The binder covered a largely helical surface of peptidyl-tRNA hydrolase, where exposed alanines and a leucine lay among polar and charged side chains, bordered by strands and loops.

Target sequence: MKQAIVARADIGMGEGKLAAQVAHASLSAYEDTDSRTRKRWKGEGQKKVVLKANGESKLFELASKAEHEGIPHAIIRDAGHTQLEPGTVTALAIGPGDDDIIDRVTGDLSLY

The starting design was an 82-residue minibinder: MSKYEIPPDATPEEIAEVVKALFEEYGTEGFDIAADLVIDLAESGGFDAEALKKTLEEELPDYEDYIEAFKLFLSALAAENS

This is the structural model for those sequences.
Amino acid sequence: MKQAIVARADIGMGEGKLAAQVAHASLSAYEDTDSRTRKRWKGEGQKKVVLKANGESKLFELASKAEHEGIPHAIIRDAGHTQLEPGTVTALAIGPGDDDIIDRVTGDLSLY
Amino acid sequence: MSKYEIPPDATPEEIAEVVKALFEEYGTEGFDIAADLVIDLAESGGFDAEALKKTLEEELPDYEDYIEAFKLFLSALAAENS
Repeated sequence: MKQAIVARADIGMGEGKLAAQVAHASLSAYEDTDSRTRKRWKGEGQKKVVLKANGESKLFELASKAEHEGIPHAIIRDAGHTQLEPGTVTALAIGPGDDDIIDRVTGDLSLY
Repeated sequence: MSKYEIPPDATPEEIAEVVKALFEEYGTEGFDIAADLVIDLAESGGFDAEALKKTLEEELPDYEDYIEAFKLFLSALAAENS
């Protein structure tokens, strides 16, 4: 099983800011996940894949797919750091869940 | 927020107290605020990332999942500024 985090590649985040947004998204989606799934994912090593997308529309499209599949997910908006305007959509986390279920949402996205 | 500031000469313990307060008050929204404050600190004078990770583990035992996520961020931030 795995968690997928889709990060914006088109907005020029520094590596530290990117890592913060990815980590925040991962945590938020994890907290929305049932305790049995959380425990299984932690027991299997907490596999994470970070994927890239351009534009916020792609993140909302993927969030809608996750919603239809009933998969826990979280969209992260920047809190107003100087690199980005406040409320900028920066990342989406999907799962954790079974690999095939996550792959149905993420499709052909490239690794970051 | 003027309530939460990290001075450039803050010790790992002082940084951890601010991070703890943010997690307690805001939950996951506090993560983003805490990360931004630490990024500003790294830009202004730096900090001891390994000492901060250790201090967070010791002082925030009830926030294990938050601290695991925050440590990943700290590792990435330290690599960027090395």

Its second and fourth helices faced the target helix running from E15 to E31. Every structure and outcome here reflects how a prediction model saw the interface, and none was measured in a laboratory. All mutations were in the binder, and each variant was built on and compared with the best design so far.

## Variant 1: I33Y

I33Y left the score about level. Isoleucine had made no steady target contact, whereas tyrosine reached target H81 from the second helix. The added contact brought no evident benefit, and the mutation was dropped.

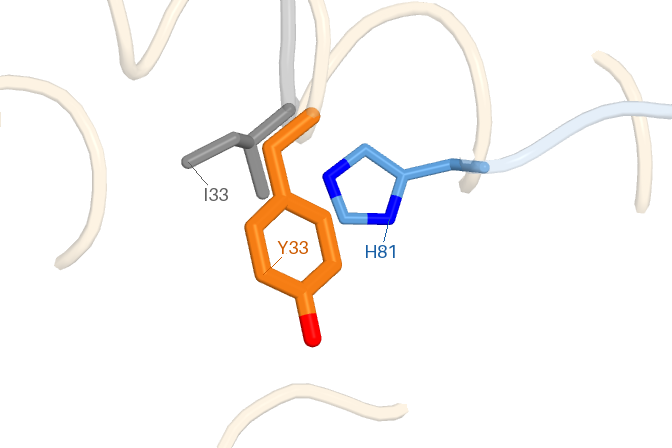
I33Y is shown near target H81, with the old side chain gray, the new one orange and the target blue. Dashes in these pictures mark polar contacts in a single prediction; the text counts only contacts that most of the models share.

## Variant 2: L72V/E80L

L72V/E80L came out behind in the prediction. Binder E80 had hydrogen-bonded to the backbone of target E15 and G16; leucine, lacking side-chain acceptors, only rested against E15. V72 lost a marginal contact with target K48. The missing hydrogen bonds seemed the likelier cost, although neither mutation was isolated.

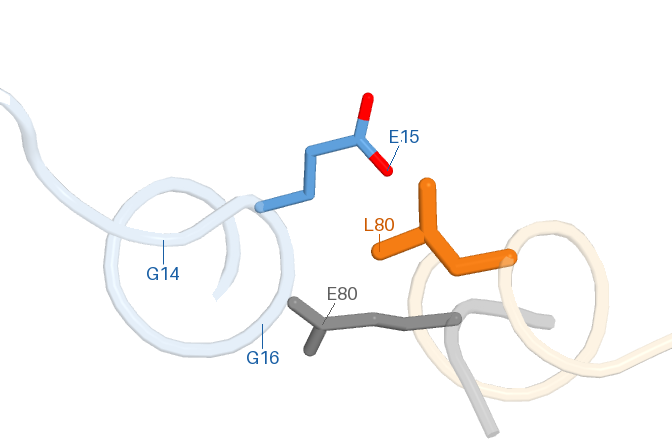
E80L is shown beside target G14, E15 and G16.

## Variant 3: Y66D/E80K

Y66D/E80K scored about the same as the starting design and was not kept. Binder D66 still touched target L27 but put negative charge near E31, and binder K80 lacked the backbone hydrogen bonds. New packing of binder E29 and D36 against target A79 and T82, respectively, may have compensated.

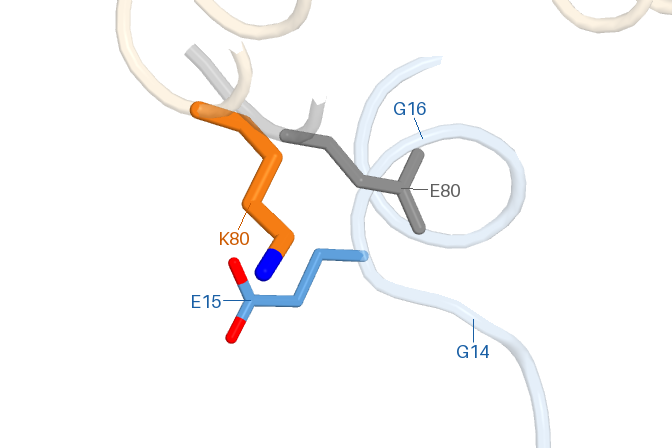
E80K appears with target G14, E15 and G16.

## Variant 4: D65W/E80H

D65W/E80H was inferior by the score. Binder D65 had formed a hydrogen bond to target Y30 and a salt bridge to K42, whereas tryptophan merely lay against both. Binder H80 hydrogen-bonded to target E15 but not G16. Either loss of polar pairing could have mattered.

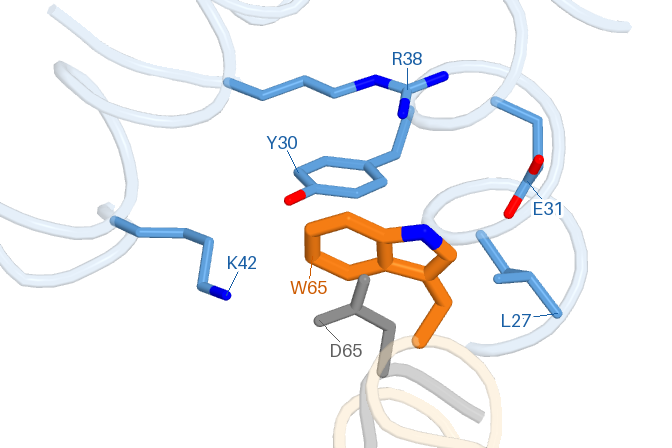
D65W is drawn among target L27, Y30, E31, R38 and K42.

## Variant 5: F31S/Y66I

With F31S/Y66I, the design fell far behind in the prediction and could not be placed reliably. Binder F31 had covered target A20, A23, H24 and L27, while binder Y66 had met target L27 and E31. Removing both rings probably stripped away much of the central hydrophobic packing.

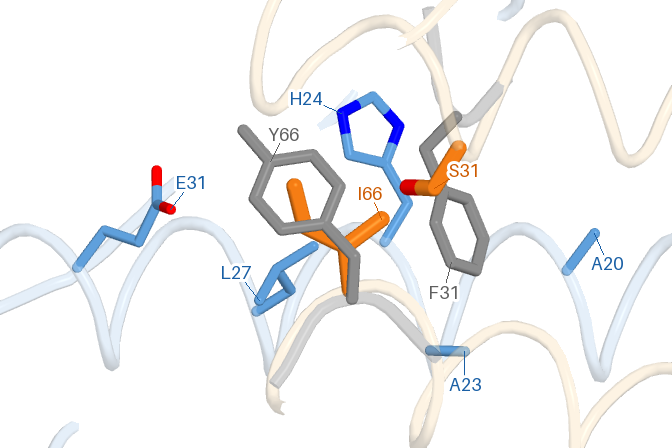
F31S/Y66I is overlaid on the earlier pose beside target A20, A23, H24, L27 and E31.

## Variant 6: E43R/L72K

E43R/L72K made little difference to the score, so the starting design stood. Binder R43 just grazed target H81, and binder K72 approached the like-charged target K48. Gains elsewhere, including a hydrogen bond from binder T28 to target S28, may have offset any repulsion.

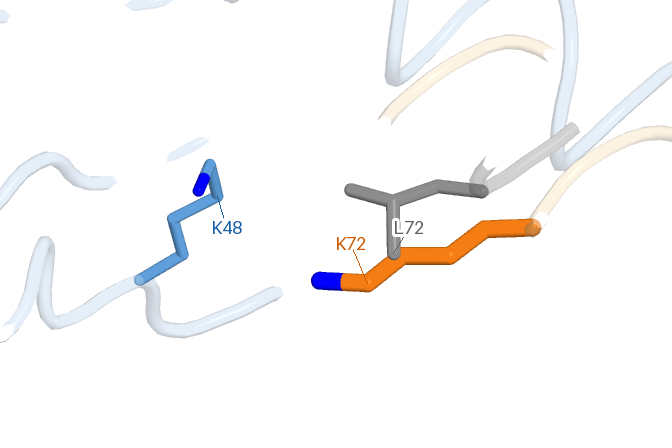
L72K is shown next to target K48.

## Variant 7: D32L/D36S

D32L/D36S was far inferior by the score, and its binding orientation was uncertain. Binder D32 had hydrogen-bonded to target Q21, and binder D36 had formed a salt bridge with target K17. Both had sat near the acidic target D78, but relieving that repulsion apparently could not repay the loss of their polar contacts.

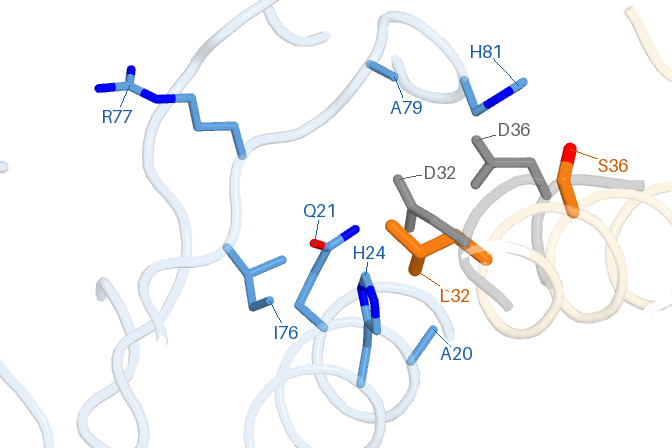
D32L/D36S is shown with target residues including Q21, H24 and H81.

## Variant 8: S44K/A69E

S44K/A69E came out ahead in the prediction and became the best design so far. On the fourth helix, A69 had scarcely reached target A23 and L27. The longer glutamate packed against both and formed a salt bridge with target K48, while binder D36 gained a hydrogen bond to target T82. Binder position 44 had no steady contact before or after, making A69E the more plausible contributor.

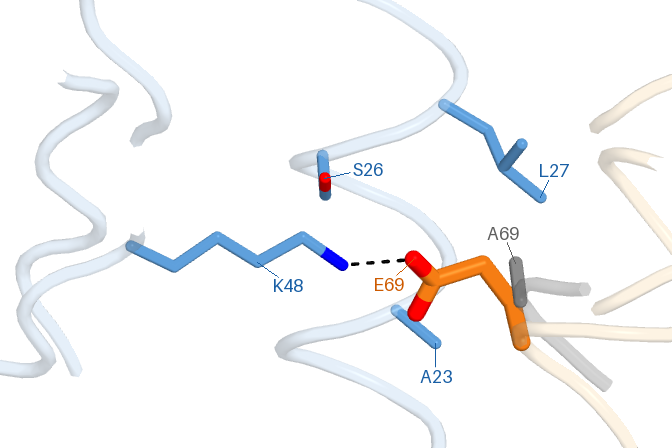
A69E appears beside target A23, S26, L27 and K48.

## Variant 9: I6F/N81H

Adding I6F/N81H gave a design superior by the score, and both mutations were carried forward. Neither binder position, 6 in a loop or 81 in the fourth helix, steadily touched the target before or after. Elsewhere, binder E68 gained a salt bridge to target K42 and binder Y66 packed against target E31, but direct contacts did not explain the improvement.

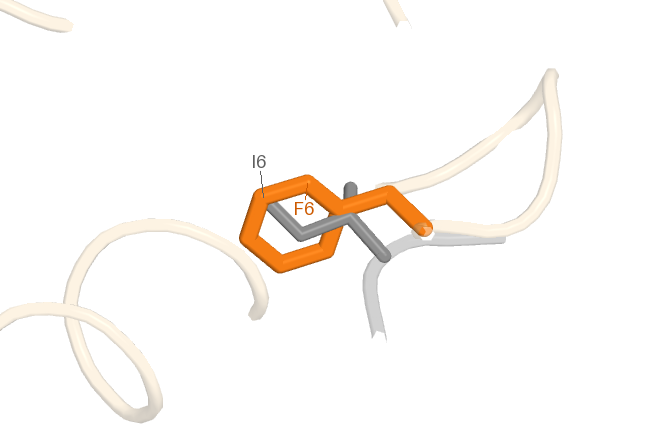
I6F is shown with no target residue close enough to draw.

## Variant 10: E68Q/E80K

E68Q/E80K finished far behind in the prediction. Binder Q68 kept neither the salt bridge to target K42 nor a hydrogen bond to Q46, and binder K80 lost the bonds to the backbone of target E15 and G16. Because E80K had been tolerated alongside Y66D, its cost might have depended on context, or E68Q might have done much of the damage.

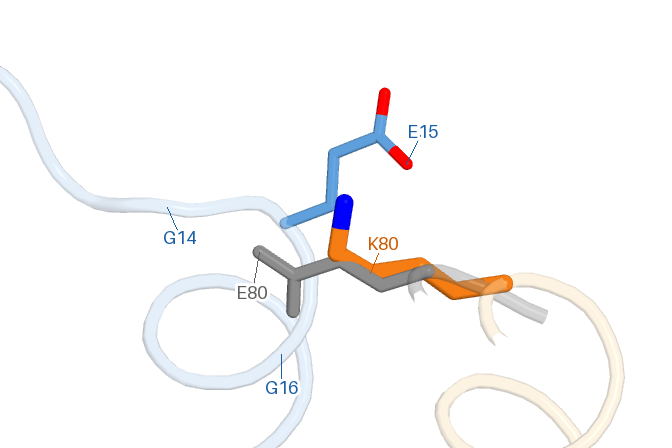
E80K is drawn next to target G14, E15 and G16.

## Variant 11: D32S

The single mutation D32S was superior by the score and was retained. Serine kept the hydrogen bond to target Q21 and the packing against H24, added a hydrogen bond to H24, and removed a negative charge near target D78. A small, neutral hydroxyl probably suited this site by satisfying polar partners without repelling the nearby acid.

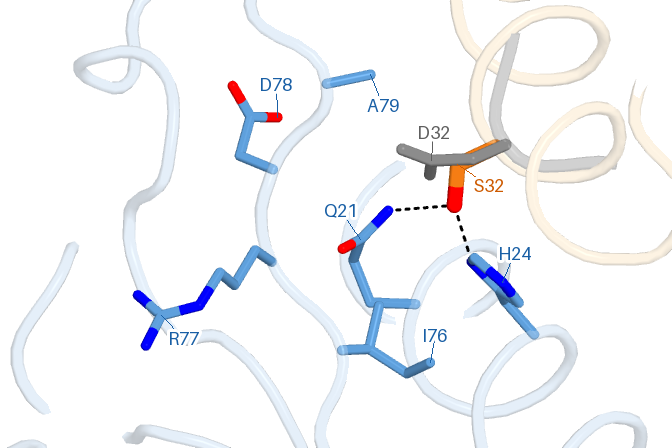
D32S is shown with target residues including Q21, H24 and D78.

## Variant 12: E69F/F73Y

E69F/F73Y put the design behind in the prediction. Binder F69 spread across target S26, L27, Y30, W41 and K48 but could form no salt bridge. Binder Y73 touched target A19 and A20 instead of G16 and A20. Broader packing apparently failed to make up for the lost charge pair, the shifted ring contacts, or both.

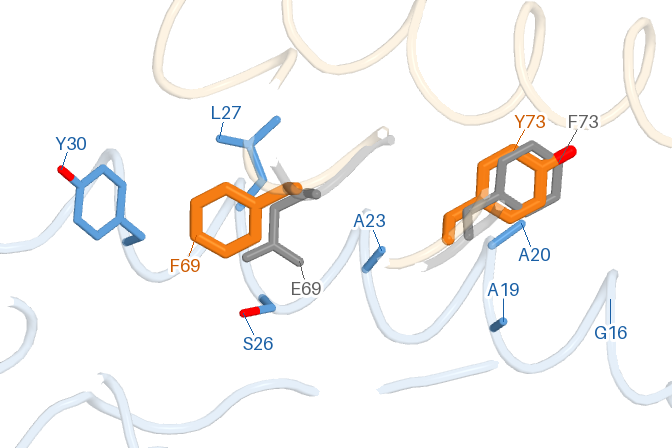
E69F/F73Y appears with target G16, A19, A20, A23, S26, L27 and Y30.

## Variant 13: F6I/K44S

F6I/K44S, which restored two starting residues, roughly tied with the best design so far. Neither position had a steady target contact in either form. The tie suggested that A69E and N81H had mattered more than their partner mutations, though F6 and K44 stayed in the binder.

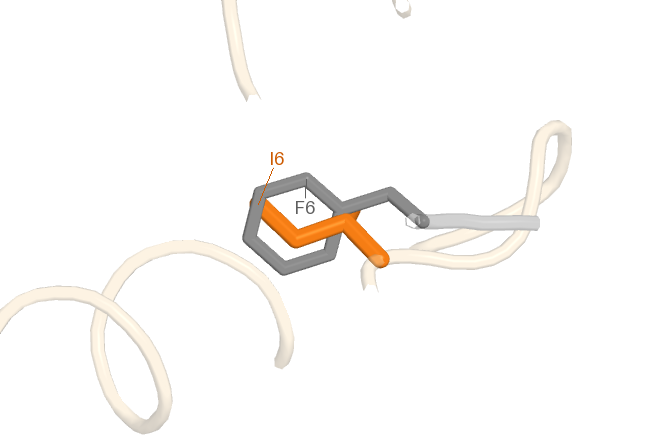
F6I is shown without target residues, none being close enough to draw.

## Variant 14: D65Y/E80Y

D65Y/E80Y proved greatly inferior by the score. Binder Y65 lay against target L27, Y30 and K42 without the aspartate's hydrogen bond or salt bridge. Binder Y80 touched target E15 but made no backbone hydrogen bonds. At both ends of the interface, aromatic packing seemed a poor substitute for a paired carboxylate.

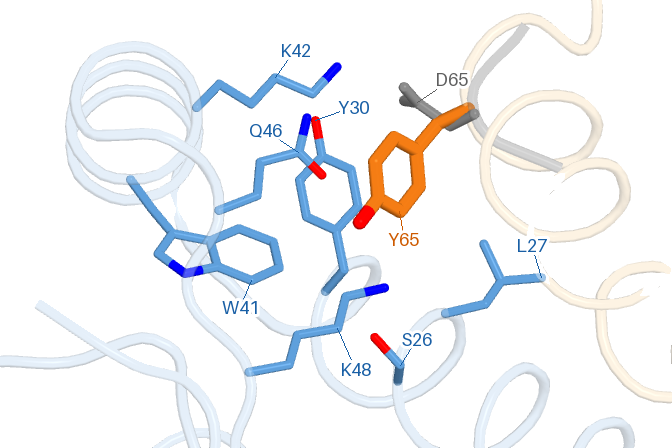
D65Y is drawn with target residues including L27, Y30 and K42.

## Variant 15: E29D/L77F

For E29D/L77F, the prediction placed the design far behind. The mutated residues' own contacts did not explain this: binder D29 still brushed target H24, and binder F77 still met target G16. The bulkier ring may have displaced its neighbors, since binder F73 lost contact with target G16 and binder E80 lost its bond to the target E15 backbone.

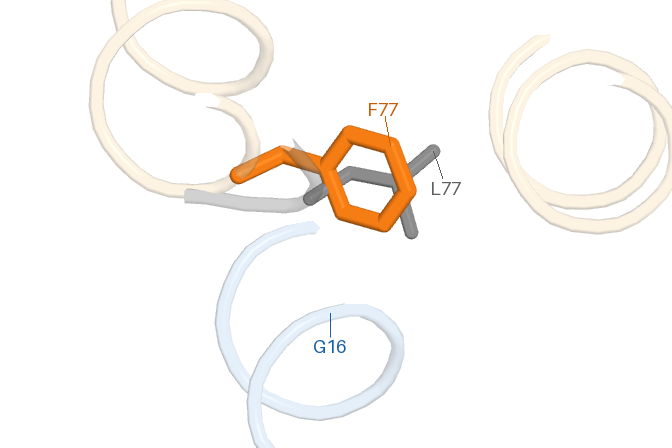
L77F is shown beside target G16.

## Variant 16: E80Y

On its own, E80Y was inferior by the score. Tyrosine stayed against target E15 but lost the backbone hydrogen bonds to E15 and G16. These residues begin a helix, where exposed backbone NH groups generally favor a carboxylate. The milder setback than with D65Y/E80Y implied that D65Y had carried a cost of its own.

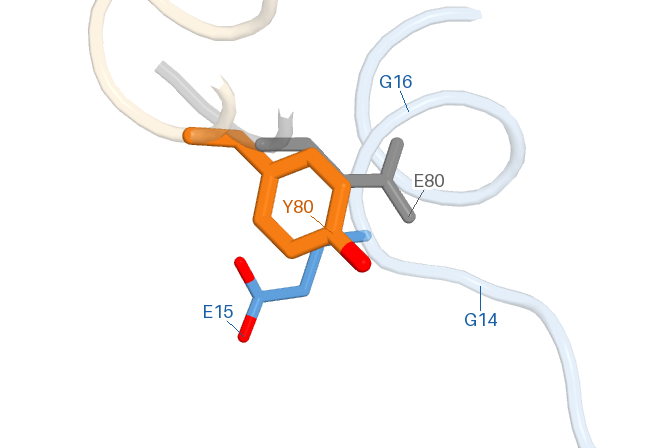
E80Y appears next to target G14, E15 and G16.

## Variant 17: T28Y/D36T

T28Y/D36T came out far behind in the prediction, with no dependable placement on the target. Binder T28 had fitted against target H24, L27 and S28, while binder D36 had paired with target K17 and touched target H81 and T82. Crowding by tyrosine, loss of the salt bridge, or both could have been responsible.

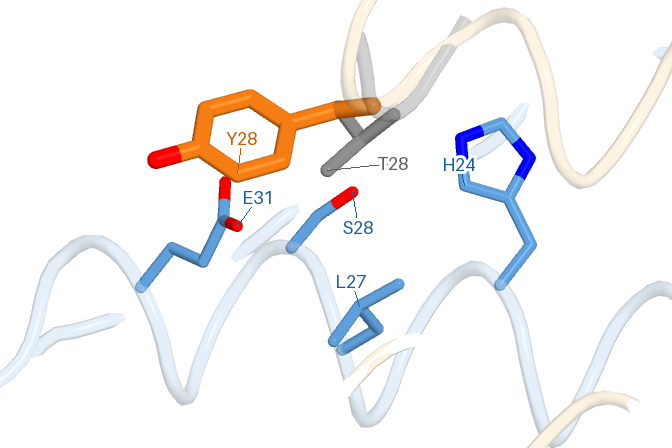
T28Y is overlaid on the earlier pose near target H24, L27, S28 and E31.

## Variant 18: Y66G/E69F

Y66G/E69F was inferior by a wide margin in the score. Glycine gave up tyrosine's hydrogen bond to target E31 and nearly all its packing. Binder F69 again made broad contacts but forfeited the salt bridge to target K48. Both losses probably contributed, and glycine may also have loosened the fourth helix.

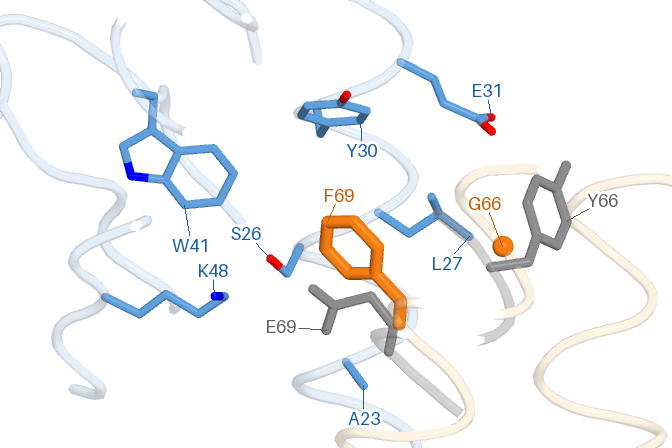
Y66G/E69F is shown with target residues including L27, Y30, E31 and K48.

## The resulting design

Variant 11 was the best overall, carrying I6F/D32S/S44K/A69E/N81H. It was far superior to the starting design by the score, and its interface was predicted with confidence.

Final sequence: MSKYEFPPDATPEEIAEVVKALFEEYGTEGFSIAADLVIDLAEKGGFDAEALKKTLEEELPDYEDYIEEFKLFLSALAAEHS

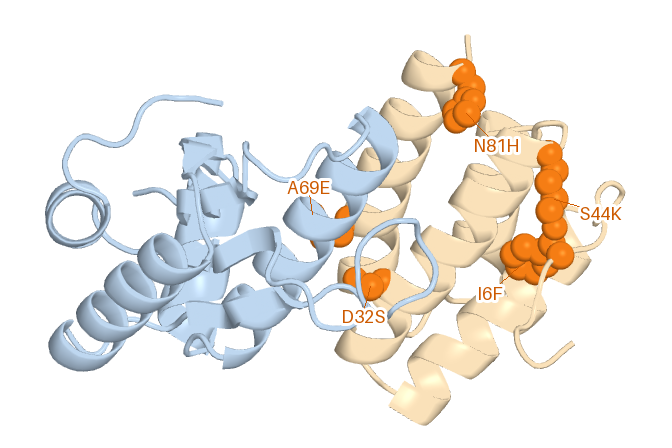
The final complex is shown with the target pale blue, the binder pale orange and side chains that differ from the start as orange spheres.

## What this target wants from a binder

The predictions favored a hydrophobic center along the target helix. Binder F31 and Y66 flanked target L27, binder F73 and L77 covered target G16, and binder I39 lay against target K17. Beside this center they favored small hydroxyl side chains, with binder T28 bonding to target S28 and binder S32 to target Q21 and H24. Serine at 32 was the only improvement isolated by a single mutation.

Around the center, the favored design gave its acidic residues specific partners: binder D36 with target K17, binder D65 and E68 with target K42, binder E69 with target K48, and binder E80 with the backbone at the start of the target helix.

The predictions argued against trading the acids at binder positions 65, 69 and 80 for aromatic rings, even where packing increased, and against keeping an acid at 32. Variants that enlarged 28 or 77, neutralized 36, removed the ring at 31 or put glycine at 66 also fared poorly, although each carried a second mutation that left the individual cost uncertain.